Substitutions in a minibinder against a UPF0149 family protein

A loop proline, set between an aspartate and a phenylalanine a few residues apart, was the most distinctive residue of the site on the target, a UPF0149 family protein from a Gammaproteobacteria bacterium. The binder was a helical miniprotein of 66 residues. All structures and effects on binding described here came from computational prediction, and none was measured in a laboratory.

Target sequence: MDLLQIKLNTFISRIDSPFSINEVCGYLTGFAVSNKPVDSYFPALEMFFSDVSKPEKNQPDYKIVTDNIVFIKQSVDNGLPIFPFNDEDDFQFKLMALGEWSKSFILSINFLIQKKLLKNTLDYQEILHDLTEISKVGHNYDINDTDDIDKYYQEISAYVLSAVSHIYSVSKEDSSHNDQ

Starting binder sequence: SPMNYKEFLRAIKRADTDEEVKDIIEKLIASNPGMTDDQKGFAVFIGYEMLRLLADSPEKKERRRR

Computed backbone of the complex, before any changes:
């Protein structure tokens, strides 16, 4: 976990958020791959901060959040989303964290489609359907099948990264057409 | 009793049925008469989307087996 992510996680914990850092980062990544303006990300986080915990622009916690938004945008633009968990973490923990991340990513894309900020194409719906089913399978595994958990994580994480990259590419094409 | 947004989010994450989600959304809106149409629309979206995404999660499967 990057130092910026540790600070964000500490803030989320301090405000007693009902959502994990995985859910927050997954949601923000959906905005990032959809090429939305960075200033739209902070208002979109209101669902996570509750009405009494939203940091004001002049507060240190505001910078913690905006630094993480920029970090997420940069990671996506460099072609590789960065998850808020370590590669060395236990595979069962990583599968759970990836599931949380993926569900929040799907939530953000569906929100943008509902708001007509992304076109609802068959490509998005196919990707989101598959990603939804994959995120559920990652939590259904029998604990007696320990040799398979590494394989599950590798397969699921590879699919998630591929889906994120595909959505990013489709969204870039949509943005180019909007100029016309 | 009145429901704030944090309590709403926790209740939505635990909801198992469309009727539960509907009741939770109605309680939030009734508790917060200053909500804009955009805020109400988001509450509806998040409530039903979370229900769909969390269906058959291990956490909900374990609660149902009790």

In the starting model, binder helix 1 lay against that proline, P18, and its neighbours D16 and F19. Helix 3 ran along the target helix carrying K103, I106, L107, N110 and F111, and helix 4 reached target H139 and N140. A script chose the substitutions, and each candidate was built on and compared with the incumbent, the best design up to that point.

1. The first candidate combined N4A and L9R. Binder N4, in the opening loop, had only grazed target D51, while L9 in helix 1 had rested on target P18 and F19. In the prediction, the pair made the binder far inferior to the starting design, which remained the incumbent. The complex could not be placed with confidence, so no new contacts could be read. A charged arginine against two nonpolar rings was the likelier cause, although neither substitution was tested alone.

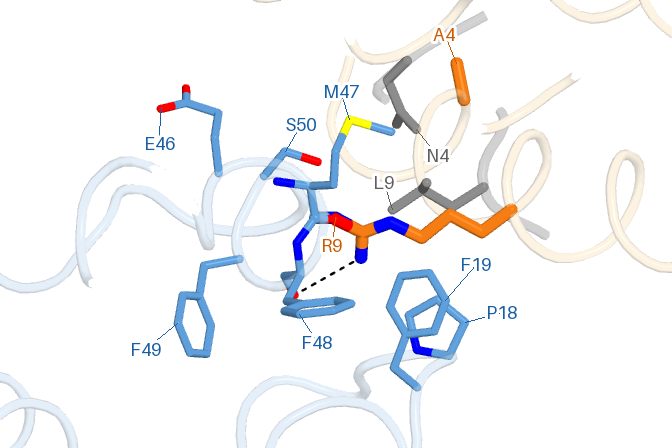
Binder substitutions L9R and N4A near target P18, F19 and M47, with old side chains in gray, new ones in orange and target residues in blue. Only one of the repeated predictions is pictured each time, with dashes for its possible hydrogen bonds; the description keeps to bonds found in a majority of the models.

2. K61L replaced a lysine in binder helix 4 that had made a hydrogen bond to target N140. The change was predicted to be roughly neutral for affinity, and the incumbent stayed. The leucine found no consistent partner on the target. The lost bond had probably been worth little, as is common for exposed polar contacts that compete with water.

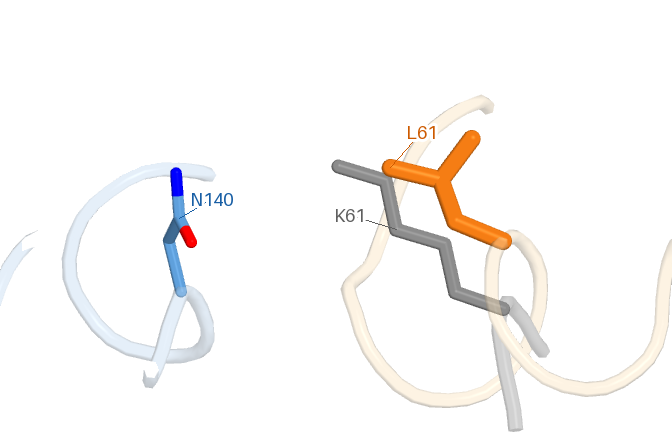
Binder substitution K61L beside target N140.

3. L53V shortened a leucine in binder helix 3 that had leaned on target I106. The variant was predicted to bind less strongly than the incumbent and was dropped. The valine touched target K103 instead of I106. Leucine's extra reach seemed necessary to cover this nonpolar patch, and a beta-branched residue also tends to sit less comfortably in a helix.

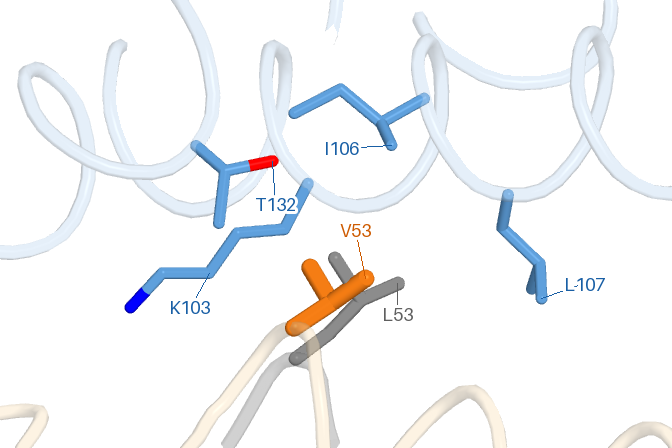
Binder substitution L53V with target K103, I106, L107 and T132.

4. I46T altered a helix 3 isoleucine that had been in contact with target L107. The predicted interface was worse than the incumbent's, and the candidate was set aside. Its docking was too uncertain to assign contacts. Threonine kept the branched shape but introduced a hydroxyl, which a hydrocarbon surface probably could not compensate for the loss of water.

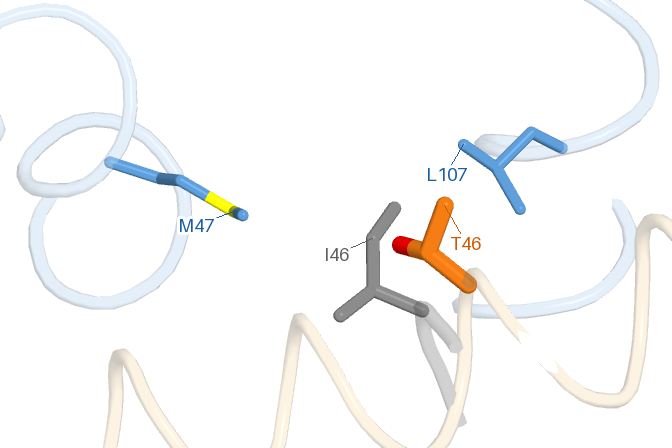
Binder substitution I46T with target M47 and L107.

5. L54I exchanged a leucine at the end of helix 3, which had lain against target K103, for its isomer. Predicted binding held about level, leaving the incumbent in place. The isoleucine only brushed K103, but binder L53 picked up contact with that lysine. The neighbour may have made up the difference, and the exact shape at position 54 appeared to matter little.

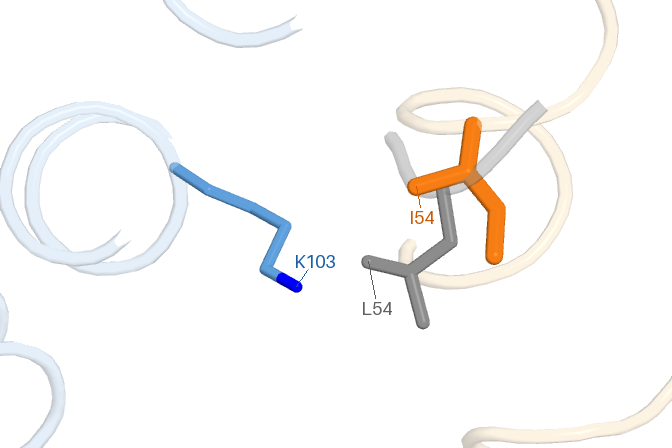
Binder substitution L54I beside target K103.

6. M50A trimmed a helix 3 methionine that had made no lasting contact with the target. By the model's estimate, it made the binder inferior to the incumbent, and it was not kept. The alanine made no lasting contact either, but its surroundings shifted. Binder L53 met target K103, binder L54 met target F19 and S104, and binder E49 stopped packing against target N110. The methionine may have supported the helix's position indirectly, since its own contacts did not explain the loss.

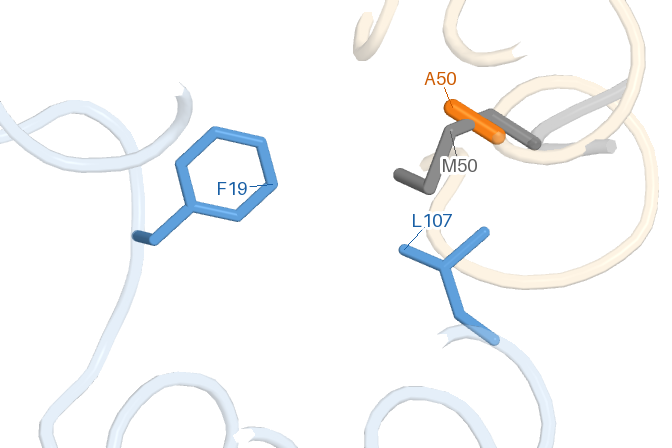
Binder substitution M50A with target F19 and L107.

7. L9F put an aromatic ring in place of the helix 1 leucine that had covered target P18 and F19. The change was predicted to enhance affinity, and the candidate became the incumbent. The phenylalanine kept both contacts and extended to target M47 and F48, while binder P58 gained contact with target Y141. The larger nonpolar side chain probably filled a hollow that leucine had only partly occupied, consistent with the poor showing of the arginine candidate.

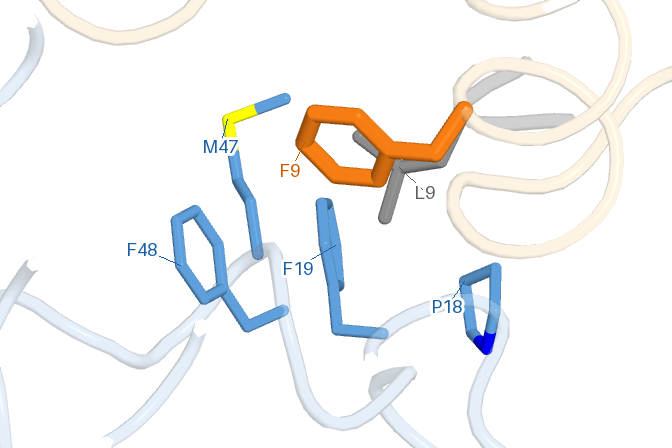
Binder substitution L9F among target P18, F19, M47 and F48.

8. S57E changed a serine in the loop between binder helices 3 and 4, where it had had no regular target partner. The variant was predicted to bind more strongly than the incumbent and took its place, now carrying L9F and S57E. The glutamate formed a salt bridge with target K103 and a hydrogen bond with target H139. Binder D56 also settled against target K136, although binder P58 lost Y141. A longer, acidic side chain apparently reached a basic patch that serine had left unused.

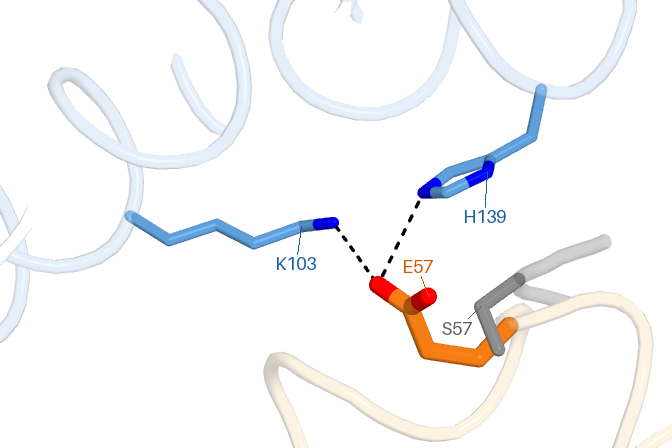
Binder substitution S57E with target K103 and H139.

9. I46V and R52Y were made together in helix 3. Binder I46 had sat on target L107, and R52 had skimmed target I106, N110 and T132. The predicted interface was about equal to the incumbent's, and neither substitution was carried forward. The valine still reached L107, and the tyrosine lay against T132. Since valine and threonine are similar in size, this suggested that polarity had been the trouble with I46T, though the tyrosine could have masked a small cost of valine.

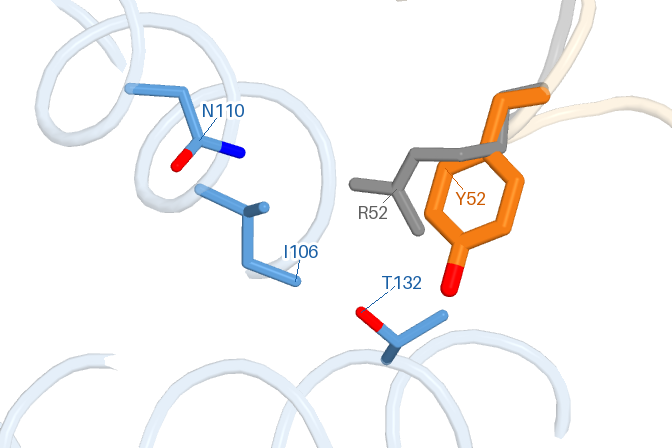
Binder substitution R52Y with target I106, N110 and T132.

10. E49T replaced a helix 3 glutamate that had lain across target L107 and N110 and hydrogen-bonded to the latter. Predicted binding worsened, and the incumbent stood. The threonine kept only the contact with L107. Glutamate had probably done two jobs, covering the leucine with its carbon chain and meeting the asparagine with its carboxylate, and threonine was too short for the second.

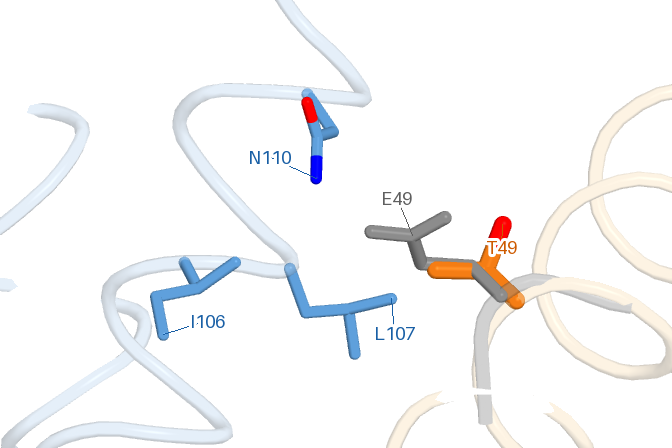
Binder substitution E49T with target I106, L107 and N110.

11. Y5K was paired with P58E. In the incumbent, Y5 in helix 1 had rested on target M47 and V52, and P58 in helix 4 on target H139. The pair was expected to make the binder inferior to the incumbent and was discarded. The lysine hydrogen-bonded to the backbone of target E46 and F49 and formed a salt bridge with target D51. The glutamate had no persistent contact, and binder L53 gained target K103. The new polar bonds apparently did not repay the loss of ring packing, but the cost could not be divided between the two sites.

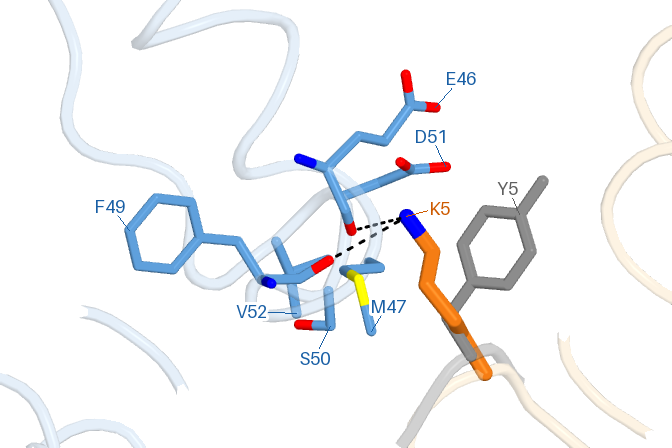
Binder substitution Y5K with target E46, M47, F49, D51 and V52.

12. R10Q removed a helix 1 arginine that had formed a salt bridge with target D16, hydrogen-bonded to its backbone and lain against P18. The change was predicted to reduce affinity sharply, and it was not retained. The glutamine kept none of these contacts. Binder K6 formed a salt bridge with D16 but gave up its bond to the backbone of target I15, and binder K13 lost its packing on target F19. Arginine's length, charge and multiple hydrogen-bond donors had probably held this whole stretch against the loop.

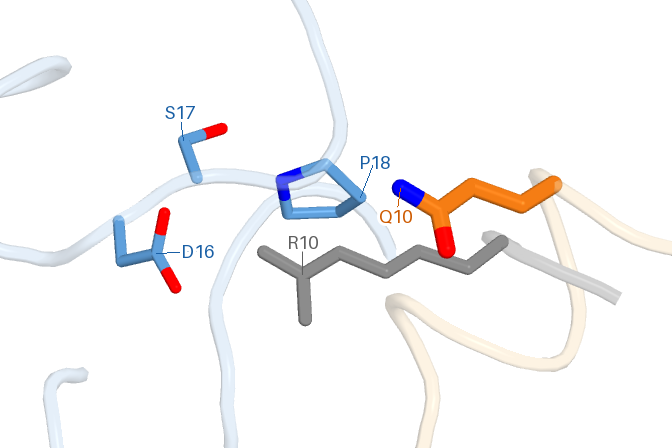
Binder substitution R10Q with target D16, S17 and P18.

13. Y5K was tried again, this time with D56E. Binder Y5 had covered target M47 and V52, and the loop residue D56 had lain against target K136 and formed a salt bridge with it. The variant was predicted to bind less strongly than the incumbent, which was kept. The lysine again paired with target D51, while the new glutamate held no target residue consistently. Binder E57 lost its salt bridge to target K103 and P58 lost target H139, although binder L53 gained K103. Two setbacks with Y5K pointed toward keeping the tyrosine, but the extra carbon at position 56 may also have unsettled the loop.

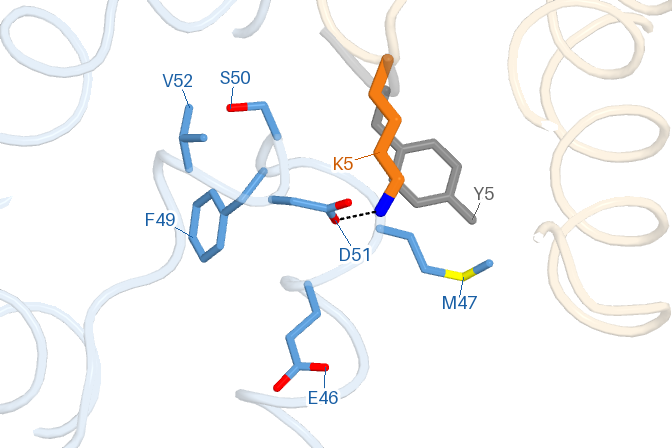
Binder substitution Y5K with target M47, S50, D51 and V52.

14. K13L and L53Q came as a pair. K13 in helix 1 had hydrogen-bonded to the backbone of target P18, touched F19 and formed a salt bridge with E23, and L53 in helix 3 had covered target I106 and L107. The predicted interface was far worse than the incumbent's, and the candidate was dropped. No reliable arrangement of the complex emerged. Either substitution could have been responsible, since leucine could not make the lysine's polar bonds and glutamine brought an amide to a nonpolar patch.

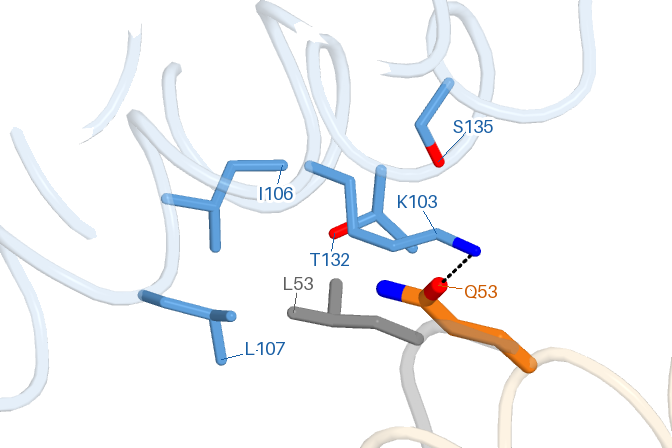
Binder substitution L53Q with target K103, I106, L107 and T132.

15. D38R reversed the charge of an aspartate early in helix 3 that had made only marginal contact with target K115. Predicted binding worsened greatly, and the incumbent was unchanged. The arginine did form a salt bridge with target E46. It may have been repelled by K115 or have pulled the helix out of position, but the contacts alone did not account for so large a loss.

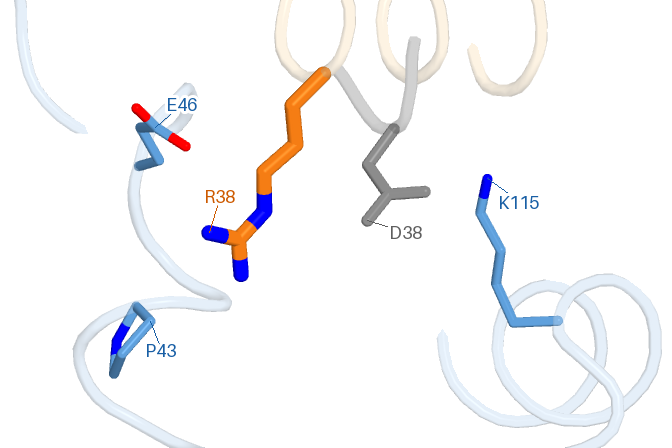
Binder substitution D38R with target P43, E46 and K115.

16. F42E was combined with E62A. F42 in helix 3 had nestled against target A44, M47 and F111, whereas E62 in helix 4 had had no stable target contact. In the prediction, the pair made the binder superior to the incumbent, and both substitutions were carried forward. The glutamate stayed against F111 and added a salt bridge to target K115, while the alanine remained uninvolved. Binder I46 shifted onto target M47 and F111, both it and F45 left target L107, and binder D56 moved its salt bridge from target K136 to K103. The new charge pair was a plausible source of the gain, with I46 covering for the lost ring, but a contribution from the helix-favoring alanine could not be excluded.

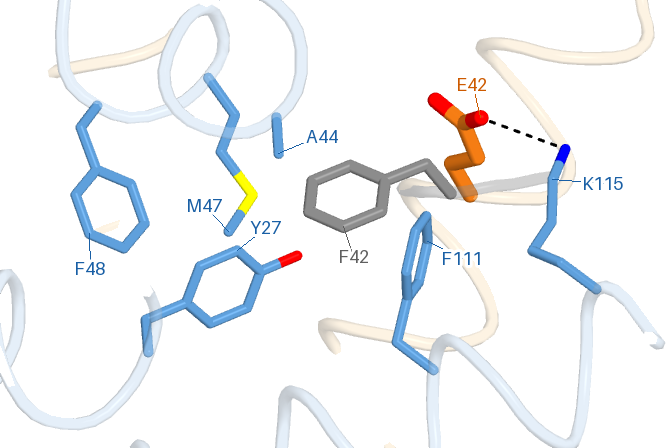
Binder substitution F42E with target A44, M47, F111 and K115.

17. F9H was combined with E49I. Binder F9 had rested on target P18, F19 and M47, and E49 had touched target L107 and hydrogen-bonded to N110. Together they were predicted to reduce affinity greatly, and neither was kept. The histidine retained those neighbours and added a hydrogen bond to the backbone of M47, while the isoleucine touched L107 and N110 without a hydrogen bond. Binder I46 lost target F111, L53 lost L107, L54 gained K103, and D56 switched its salt bridge back to K136. A polar ring in a nonpolar hollow and the missing bond to N110 both fitted earlier results, though their shares could not be separated.

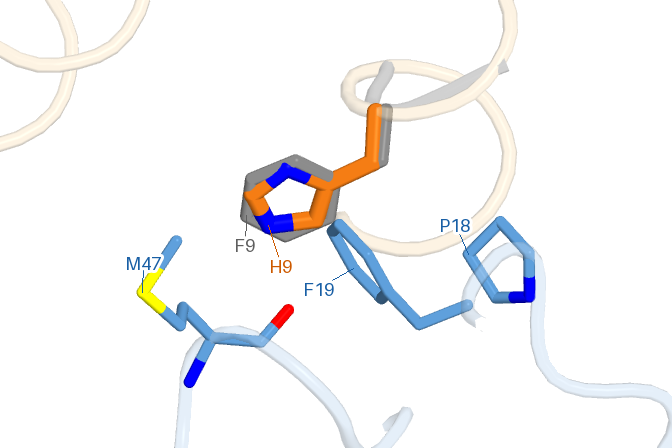
Binder substitution F9H with target P18, F19 and M47.

The best design overall was candidate 16, carrying L9F, F42E, S57E and E62A. It was predicted to bind far better than the starting design, and its interface was modelled with confidence.

Final binder sequence: SPMNYKEFFRAIKRADTDEEVKDIIEKLIASNPGMTDDQKGEAVFIGYEMLRLLADEPEKKARRRR

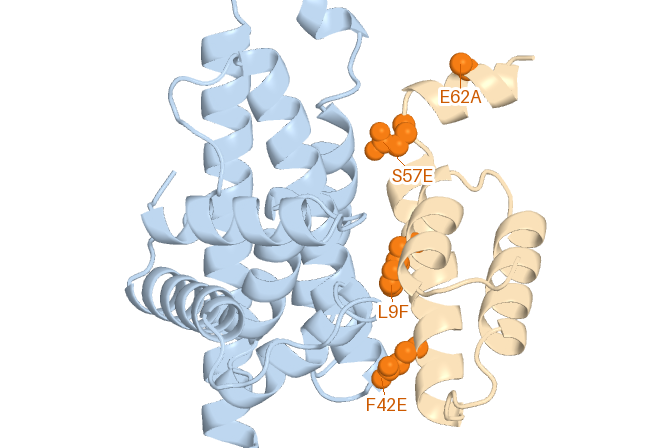
The final complex, with the target in pale blue, the binder in pale orange and the side chains that differ from the start as orange spheres.

On binder helix 1, the predictions favored a large nonpolar ring at position 9 against target P18, F19 and M47, and arginine at position 10 to hold target D16. Tyrosine at 5 and lysine at 13, the latter paired with target E23, also seemed worth keeping, although they were only changed alongside other residues. On helix 3, the predictions favored a nonpolar residue at 46, leucine at 53 over target I106 and L107, and glutamate at 49 to reach target N110. Methionine at 50 was preferred to alanine despite lacking a direct contact.

Around this core, the predictions favored acidic residues facing the target's lysines: binder E57 toward K103 and H139, D38 toward K115, and probably E42 and D56 as well. Binder positions 54 and 61 tolerated the substitutions tried. The changes to avoid were polar or charged groups on the nonpolar patches, shorter side chains at 10, 49 and 53, and a positive charge at 38. A new salt bridge or hydrogen bond did not by itself predict stronger binding, particularly when it came at the expense of existing packing.